# Shaping a minibinder for an acyl carrier protein

The target is an acyl carrier protein from an unclassified Streptomyces, or possibly one domain of it.

Target sequence: MVNAVADRIVNIITGKFVLDAETDAVITATTRFSDLEFDSLVLLELSVIVEQEFGARIDEKEMADADSVAGVVALIQERQAA

The site is mostly helical, with hydrophobic side chains bordered by polar and charged ones. The binder is a 74-residue minibinder.

Starting design: SPYAGYPPRRRAYLYLDDVLLAFEARGATAEIGLDDERAIFSLEVRRGGRTRRYLVPEAEAEAASRELMRIALQ

Here is the predicted structure of the unmutated complex.
């Protein structure tokens, strides 16, 4: 199934936070943030971007606990229900 | 405080991001860093070939950001 929210967040992460542009490596919705070695600052930036794009407030601890775009999308869907 | 509803670390980041945007609007480049263990943010600003590095404890971010905003708008 196509998930536009997941695709959008994956694109944001690929373009903004992945530093090695010399590879064709592509992250997916299930790539773990911990495997990308995201630190607290990156997760803070992601928290701001997700709130701006989707209206869902997810703090950096919750981003870390979700540990993937798929986990973040699940949180967004729960908080967008209103 | 415009960010009172956020956790403290996120509030501090948001204050500094506002300052970063103000510097960039005036032709500087700016970058935020974070020393997680010490809970100290940094703002590195480059303007006119000069670099300034400001250290902002998370607990002092609101007051520090007001002073840095004044500097950015000068």
């Amino acid at each position: 199934m196509v998930n536009a929210v997941a695709d959008r967040i994956v694109n944001i992460i690929t373009g903004k936070f992945v530093l090695d542009a010399e590879t064709d490596a592509v992250i997916t919705a299930t790539t773990r943030f911990s495997d990308l070695e995201f630190d607290s600052l990156v997760l803070l930036e992601l928290s701001v971007i997700v709130e701006q794009e989707f209206g869902a407030r997810i703090d950096e601890k919750e981003m870390a606990d979700a540990d993937s775009v798929a986990g973040v999308v699940a949180l967004i869907q729960e908080r967008q229900a209103a | 405080s415009p960010y009172a509803g956020y956790p403290p670390r996120r509030r501090a980041y948001l204050y500094l991001d506002d300052v970063l945007l103000a510097f960039e609007a005036r032709g500087a480049t700016a970058e935020i860093g974070l020393d997680d263990e010490r809970a100290i943010f940094s703002l590195e600003v480059r303007r006119g070939g000069r670099t300034r590095r400001y250290l902002v404890p998370e607990a002092e971010a609101e007051a520090a950001s007001r002073e840095l905003m004044r500097i950015a708008l000068q």

On the target, L41, L44 and V48 form the hydrophobic patch. Around it lie S40, E45, S47, E51 and E60 in helices, and R57, I58 and D59 in a loop.

All structures and outcomes here come from computer prediction, with no laboratory measurement behind them. Each candidate is made from the current lead, the best design so far, and compared with it.

## The opening loop and first helix

What happens with Y6E, in the binder's opening loop? The tyrosine hydrogen-bonds to target E51 and rests against both E51 and R57.

Result: The predicted effect is positive, and this candidate becomes the current lead. E6 forms a salt bridge with target R57, which may outweigh the cost of sitting near the negatively charged E51.

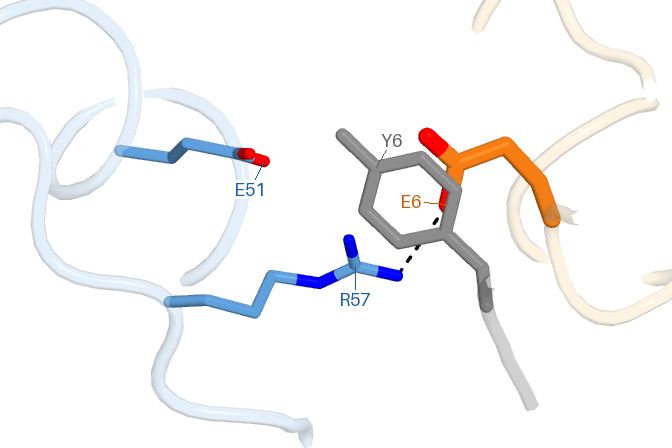
Y6E beside target E51 and R57, with the old side chain gray, the new one orange and target residues blue. Throughout, dashed lines are the polar contacts of just the one model drawn; some don't hold up in repeat predictions, and the text doesn't count them.

How do P7S and R10K fare together? Loop residue P7 only grazes target R57. R10, in the first helix, lies against target L44, V48 and the like-charged R57, hydrogen-bonds to S47 and forms a salt bridge with E51.

Result: The pair is predicted to be helpful, and both are kept. S7 meets target D59 and hydrogen-bonds to E60, while K10 retains the links to S47 and E51 without crowding R57. Either the new bond or reduced repulsion could contribute.

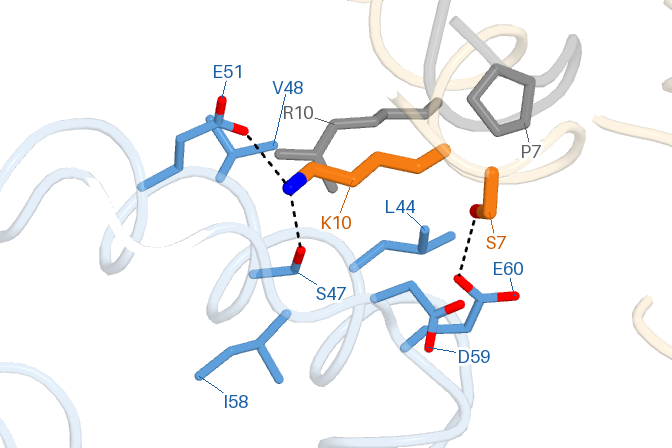
R10K and P7S with target L44, S47, V48, E51, D59 and E60.

Does G5T make a difference? This loop glycine has only faint contact with target R57.

Result: The replacement is predicted to be harmful and is dropped. T5 engages R57 just as faintly, so the contacts do not explain the loss.

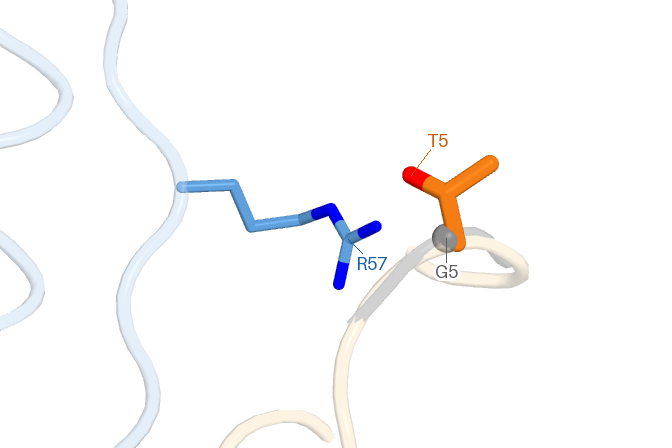
G5T near target R57.

What follows from combining E6Y, R9L and L21R? E6 leans on target R57 and forms a salt bridge with it. In the binder's first helix, R9 lies against target L44 and E60, while L21 has no consistent partner.

Result: The predicted effect is positive, and all three enter the current lead. Y6 regains its hydrogen bond to target E51 and its packing with E51 and R57, L9 covers L44 and E60, and R21 brushes Q52. Leucine plausibly suits the hydrophobic L44, but no single replacement can take the credit.

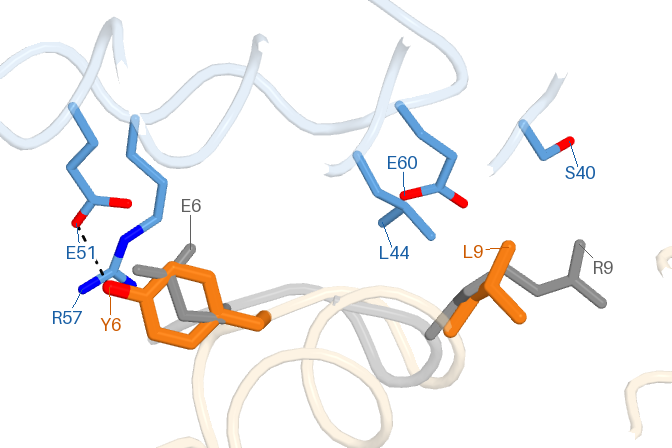
E6Y and R9L with target S40, L44, E51, R57 and E60.

## The first strand and the loop beside target R57

Can isoleucine stand in for leucine through L34I? L34, on the binder's first strand, sits against target S40 and L41.

Result: This candidate is predicted to be harmful, so leucine stays. I34 reaches the same partners, but binder F41 loses contact with target L44. Branching closer to the backbone may disturb the neighbouring packing.

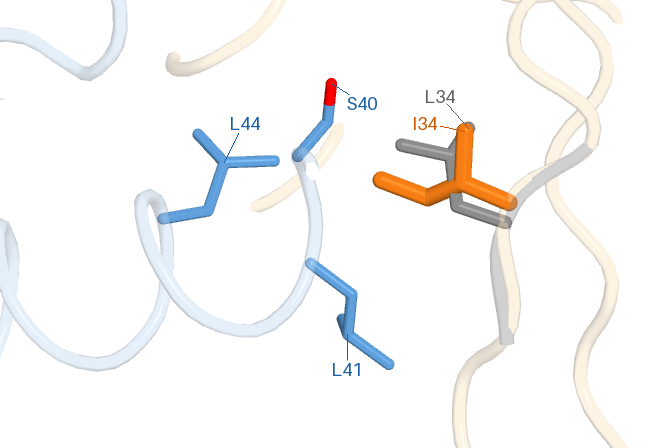
L34I with target S40, L41 and L44.

What does G5T do now that tyrosine is its neighbour? The glycine still only skims target R57.

Result: Here it is predicted to be harmless, with no clear gain, and G5 remains. Both T5 and Y6 acquire hydrogen bonds to target R57, a reminder that extra bonds need not improve a design.

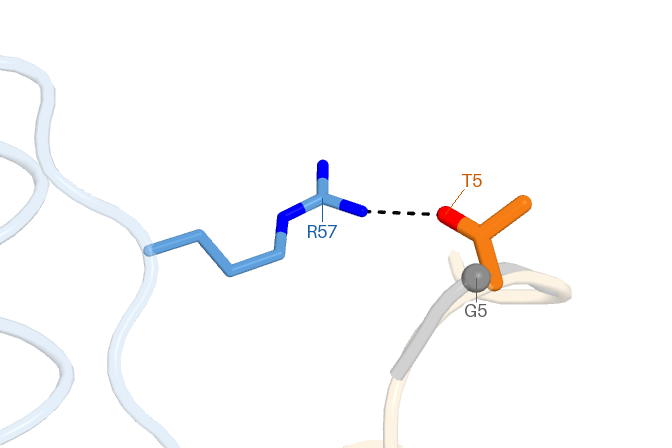
G5T alongside target R57.

## The helix facing target L44

How does the smaller side chain of L9V perform? L9 is in contact with target L44 and E60.

Result: The predicted effect is negative, and the current lead stands. V9 keeps both partners, and binder Y6 gains a hydrogen bond to target R57. The shorter valine may fill the space less well, though the contacts show no obvious defect.

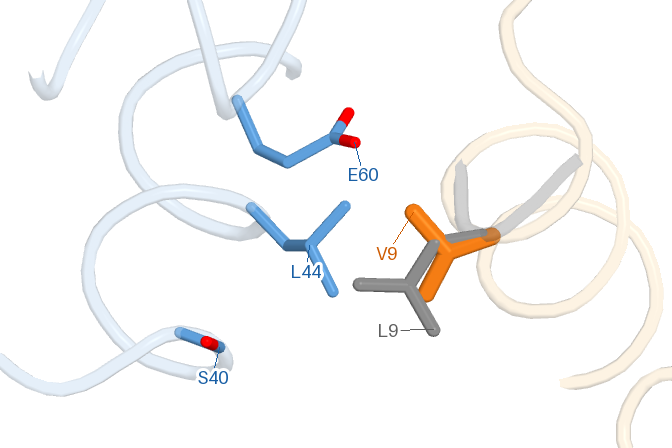
L9V with target S40, L44 and E60.

What comes of K10R, which preserves the positive charge? K10 lies along target L44 and S47, with a hydrogen bond to S47 and a salt bridge to E51.

Result: The replacement is predicted to be strongly harmful and is discarded. R10 keeps the packing and salt bridge, but hydrogen-bonds to the backbone of target S47 and I58. Its bulkier tip may fit less comfortably than lysine's, suggesting that shape matters as well as charge.

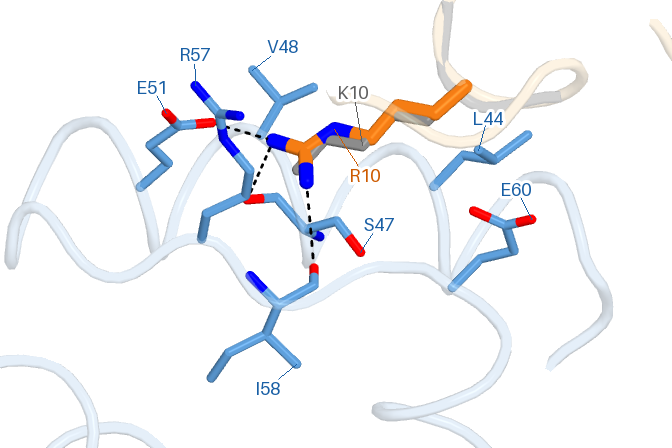
K10R among target L44, S47, E51, R57 and I58.

What if L9M accompanies L14E? L9 rests on target L44 and E60, while L14, in the same helix, just reaches V48.

Result: The predicted effect is strongly negative, and neither is kept. The binder cannot be placed reliably, so its new contacts are unknown. A charge near the hydrophobic V48 could be costly, but methionine may share the blame.

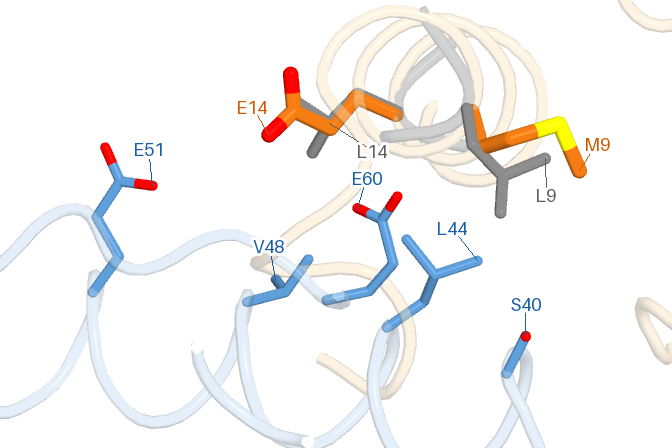
L9M and L14E laid onto the earlier design's pose, with target S40, L44, V48, E51 and E60.

How does the interface respond to K10A? The lysine spans target L44, S47 and E51, whereas alanine offers a methyl group.

Result: This candidate is predicted to be very harmful, so K10 stays. A10 makes only glancing contact with target L44 and V48, and the links to S47 and E51 vanish. Binder Y6 and S7 also lose their hydrogen bonds, suggesting that lysine helps position the loop.

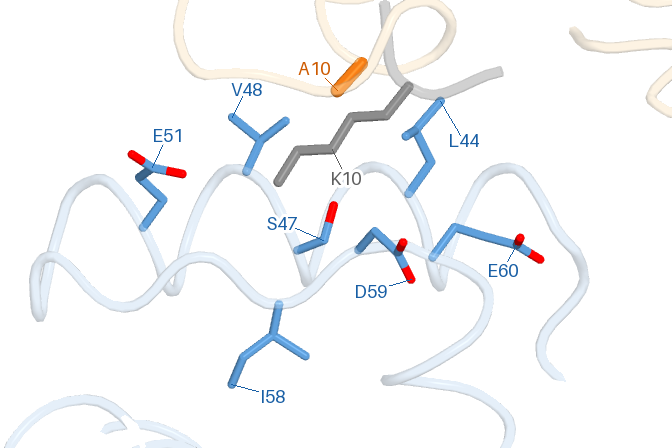
K10A with target L44, S47, V48 and E51.

## Around target S40, L41 and V48

What is the effect of D36T? This aspartate, in a binder loop, touches target S40 and hydrogen-bonds to it.

Result: A negative effect is predicted, and D36 is retained. T36 still touches S40 but lacks the hydrogen bond. That loss may contribute, as may threonine's branched shape in this loop.

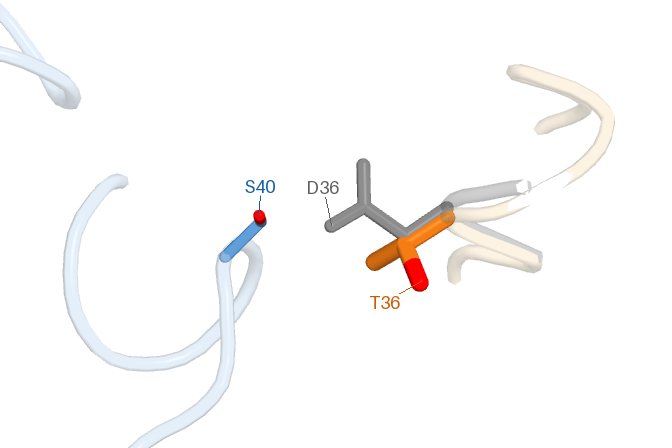
D36T beside target S40.

Where do L9S and I32V take the design? L9 contacts target L44 and E60, and I32, on the first strand, lightly brushes L41.

Result: Together they are predicted to be harmful and are set aside. S9 reaches L44 but no longer E60, while V32 still brushes L41. A small polar residue probably covers this surface less well, although the two replacements cannot be separated.

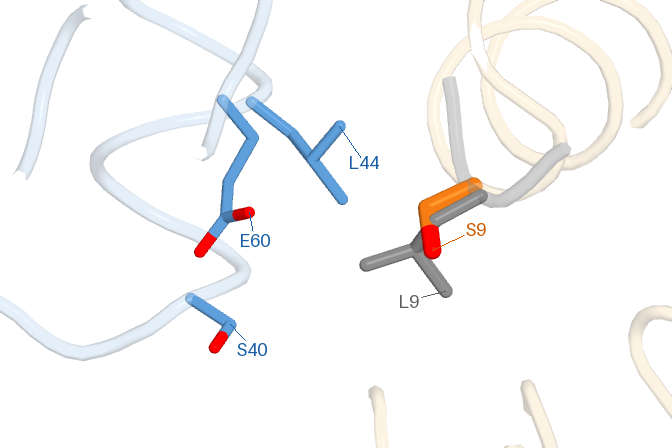
L9S with target S40, L44 and E60.

What about two larger side chains, L9R and L14W? L9 sits over target L44 and E60, with L14 at the edge of V48.

Result: The predicted effect is large and negative, leaving the current lead unchanged. No dependable arrangement of the complex emerges. Earlier leads accommodate R9, so suspicion falls on the bulky tryptophan, but it is not tested alone.

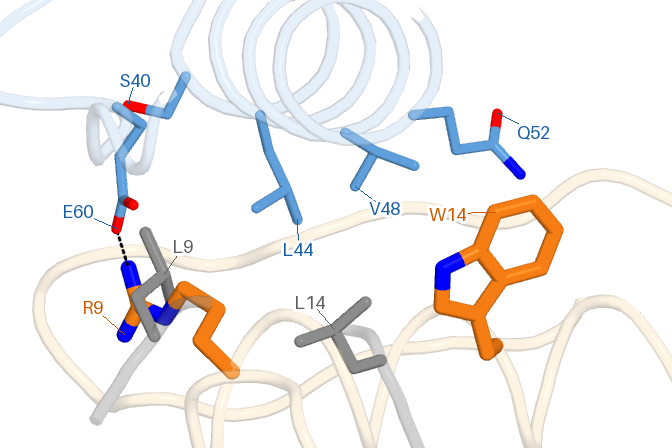
L9R and L14W with target S40, L44, V48, Q52 and E60.

How do the loop replacements S7N and D36L play out? S7 touches target D59 and hydrogen-bonds to E60, while D36 touches and hydrogen-bonds to S40.

Result: The predicted effect is about neutral, and the pair is not adopted. N7 only grazes D59, L36 rests on S40, and both hydrogen bonds disappear, as does the one from binder Y6 to target E51. The contacts do not explain this tolerance, but those bonds appear dispensable in this combination.

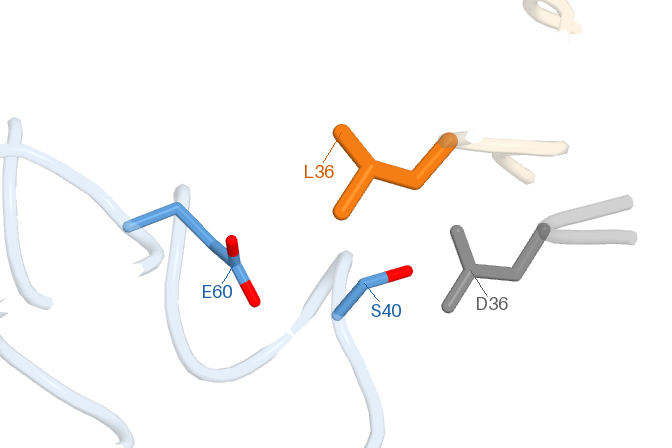
D36L with target S40 and E60.

What happens when G5D, K10S and D36N arrive together? G5 skims target R57, K10 engages L44, S47 and E51, and D36 hydrogen-bonds to S40.

Result: The trio is predicted to be severely harmful and is rejected. The binder's placement is too uncertain to read contacts from. Losing lysine is a plausible cause, given K10A, though the other replacements may add to it.

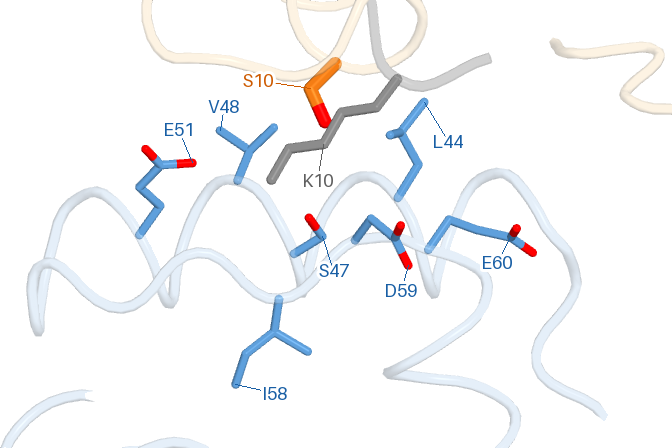
K10S with target L44, S47, V48 and E51.

Does D17L matter? This aspartate, in the binder's first helix, makes no lasting contact with the target.

Result: The replacement is predicted to be helpful and joins the current lead. L17 lightly touches target V48, while binder Y13 loses contact with target E45. Exchanging a charge for a nonpolar side chain may suit the rim of the hydrophobic patch, although such a faint contact is thin evidence.

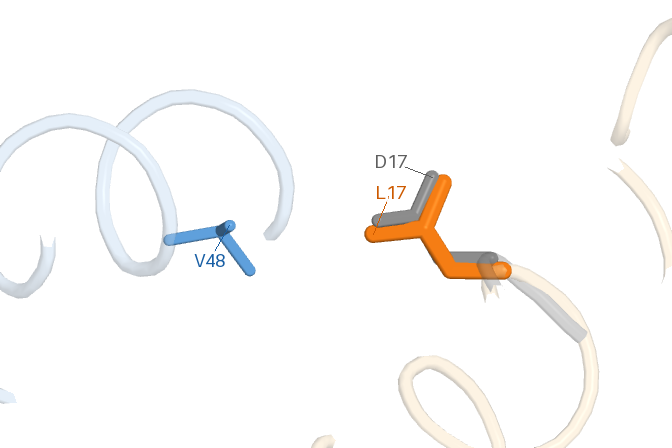
D17L near target V48.

## The interface as a whole

The best design overall carries P7S, R9L, R10K, D17L and L21R, and their combined predicted effect relative to the start is strongly positive. Its interface is modelled with confidence.

Final design: SPYAGYSPLKRAYLYLLDVLRAFEARGATAEIGLDDERAIFSLEVRRGGRTRRYLVPEAEAEAASRELMRIALQ

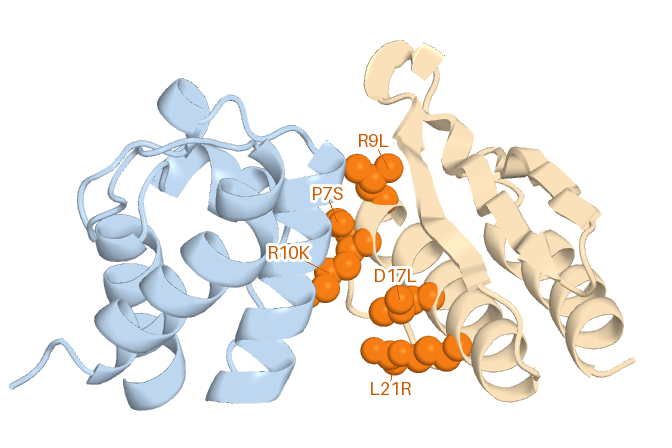
The whole final complex, with the target pale blue, the binder pale orange and side chains that differ from the start as orange spheres.

The predictions favor a helix that presents lysine at binder position 10 to target S47 and E51, with leucine at position 9 against L44 and another at position 17 near V48. Binder Y13 covers target L41, L44 and V48, and F41 adds contact with L44, though neither is varied. On the first strand, leucine is preferred to isoleucine at position 34.

Around this core, the binder's loops supply hydrogen bonds: the G5 backbone to target R57, Y6 to E51 and R57, S7 to E60, and D36 to S40. These positions seem more adaptable, since glutamate also serves at position 6 and S7N with D36L is tolerated.

Above all, the predictions favor keeping K10, even over arginine. They also argue against smaller side chains at position 9 and threonine at position 36, and find no benefit in threonine at position 5. Acidic or bulky residues at position 14 look risky, although that evidence comes only from paired replacements.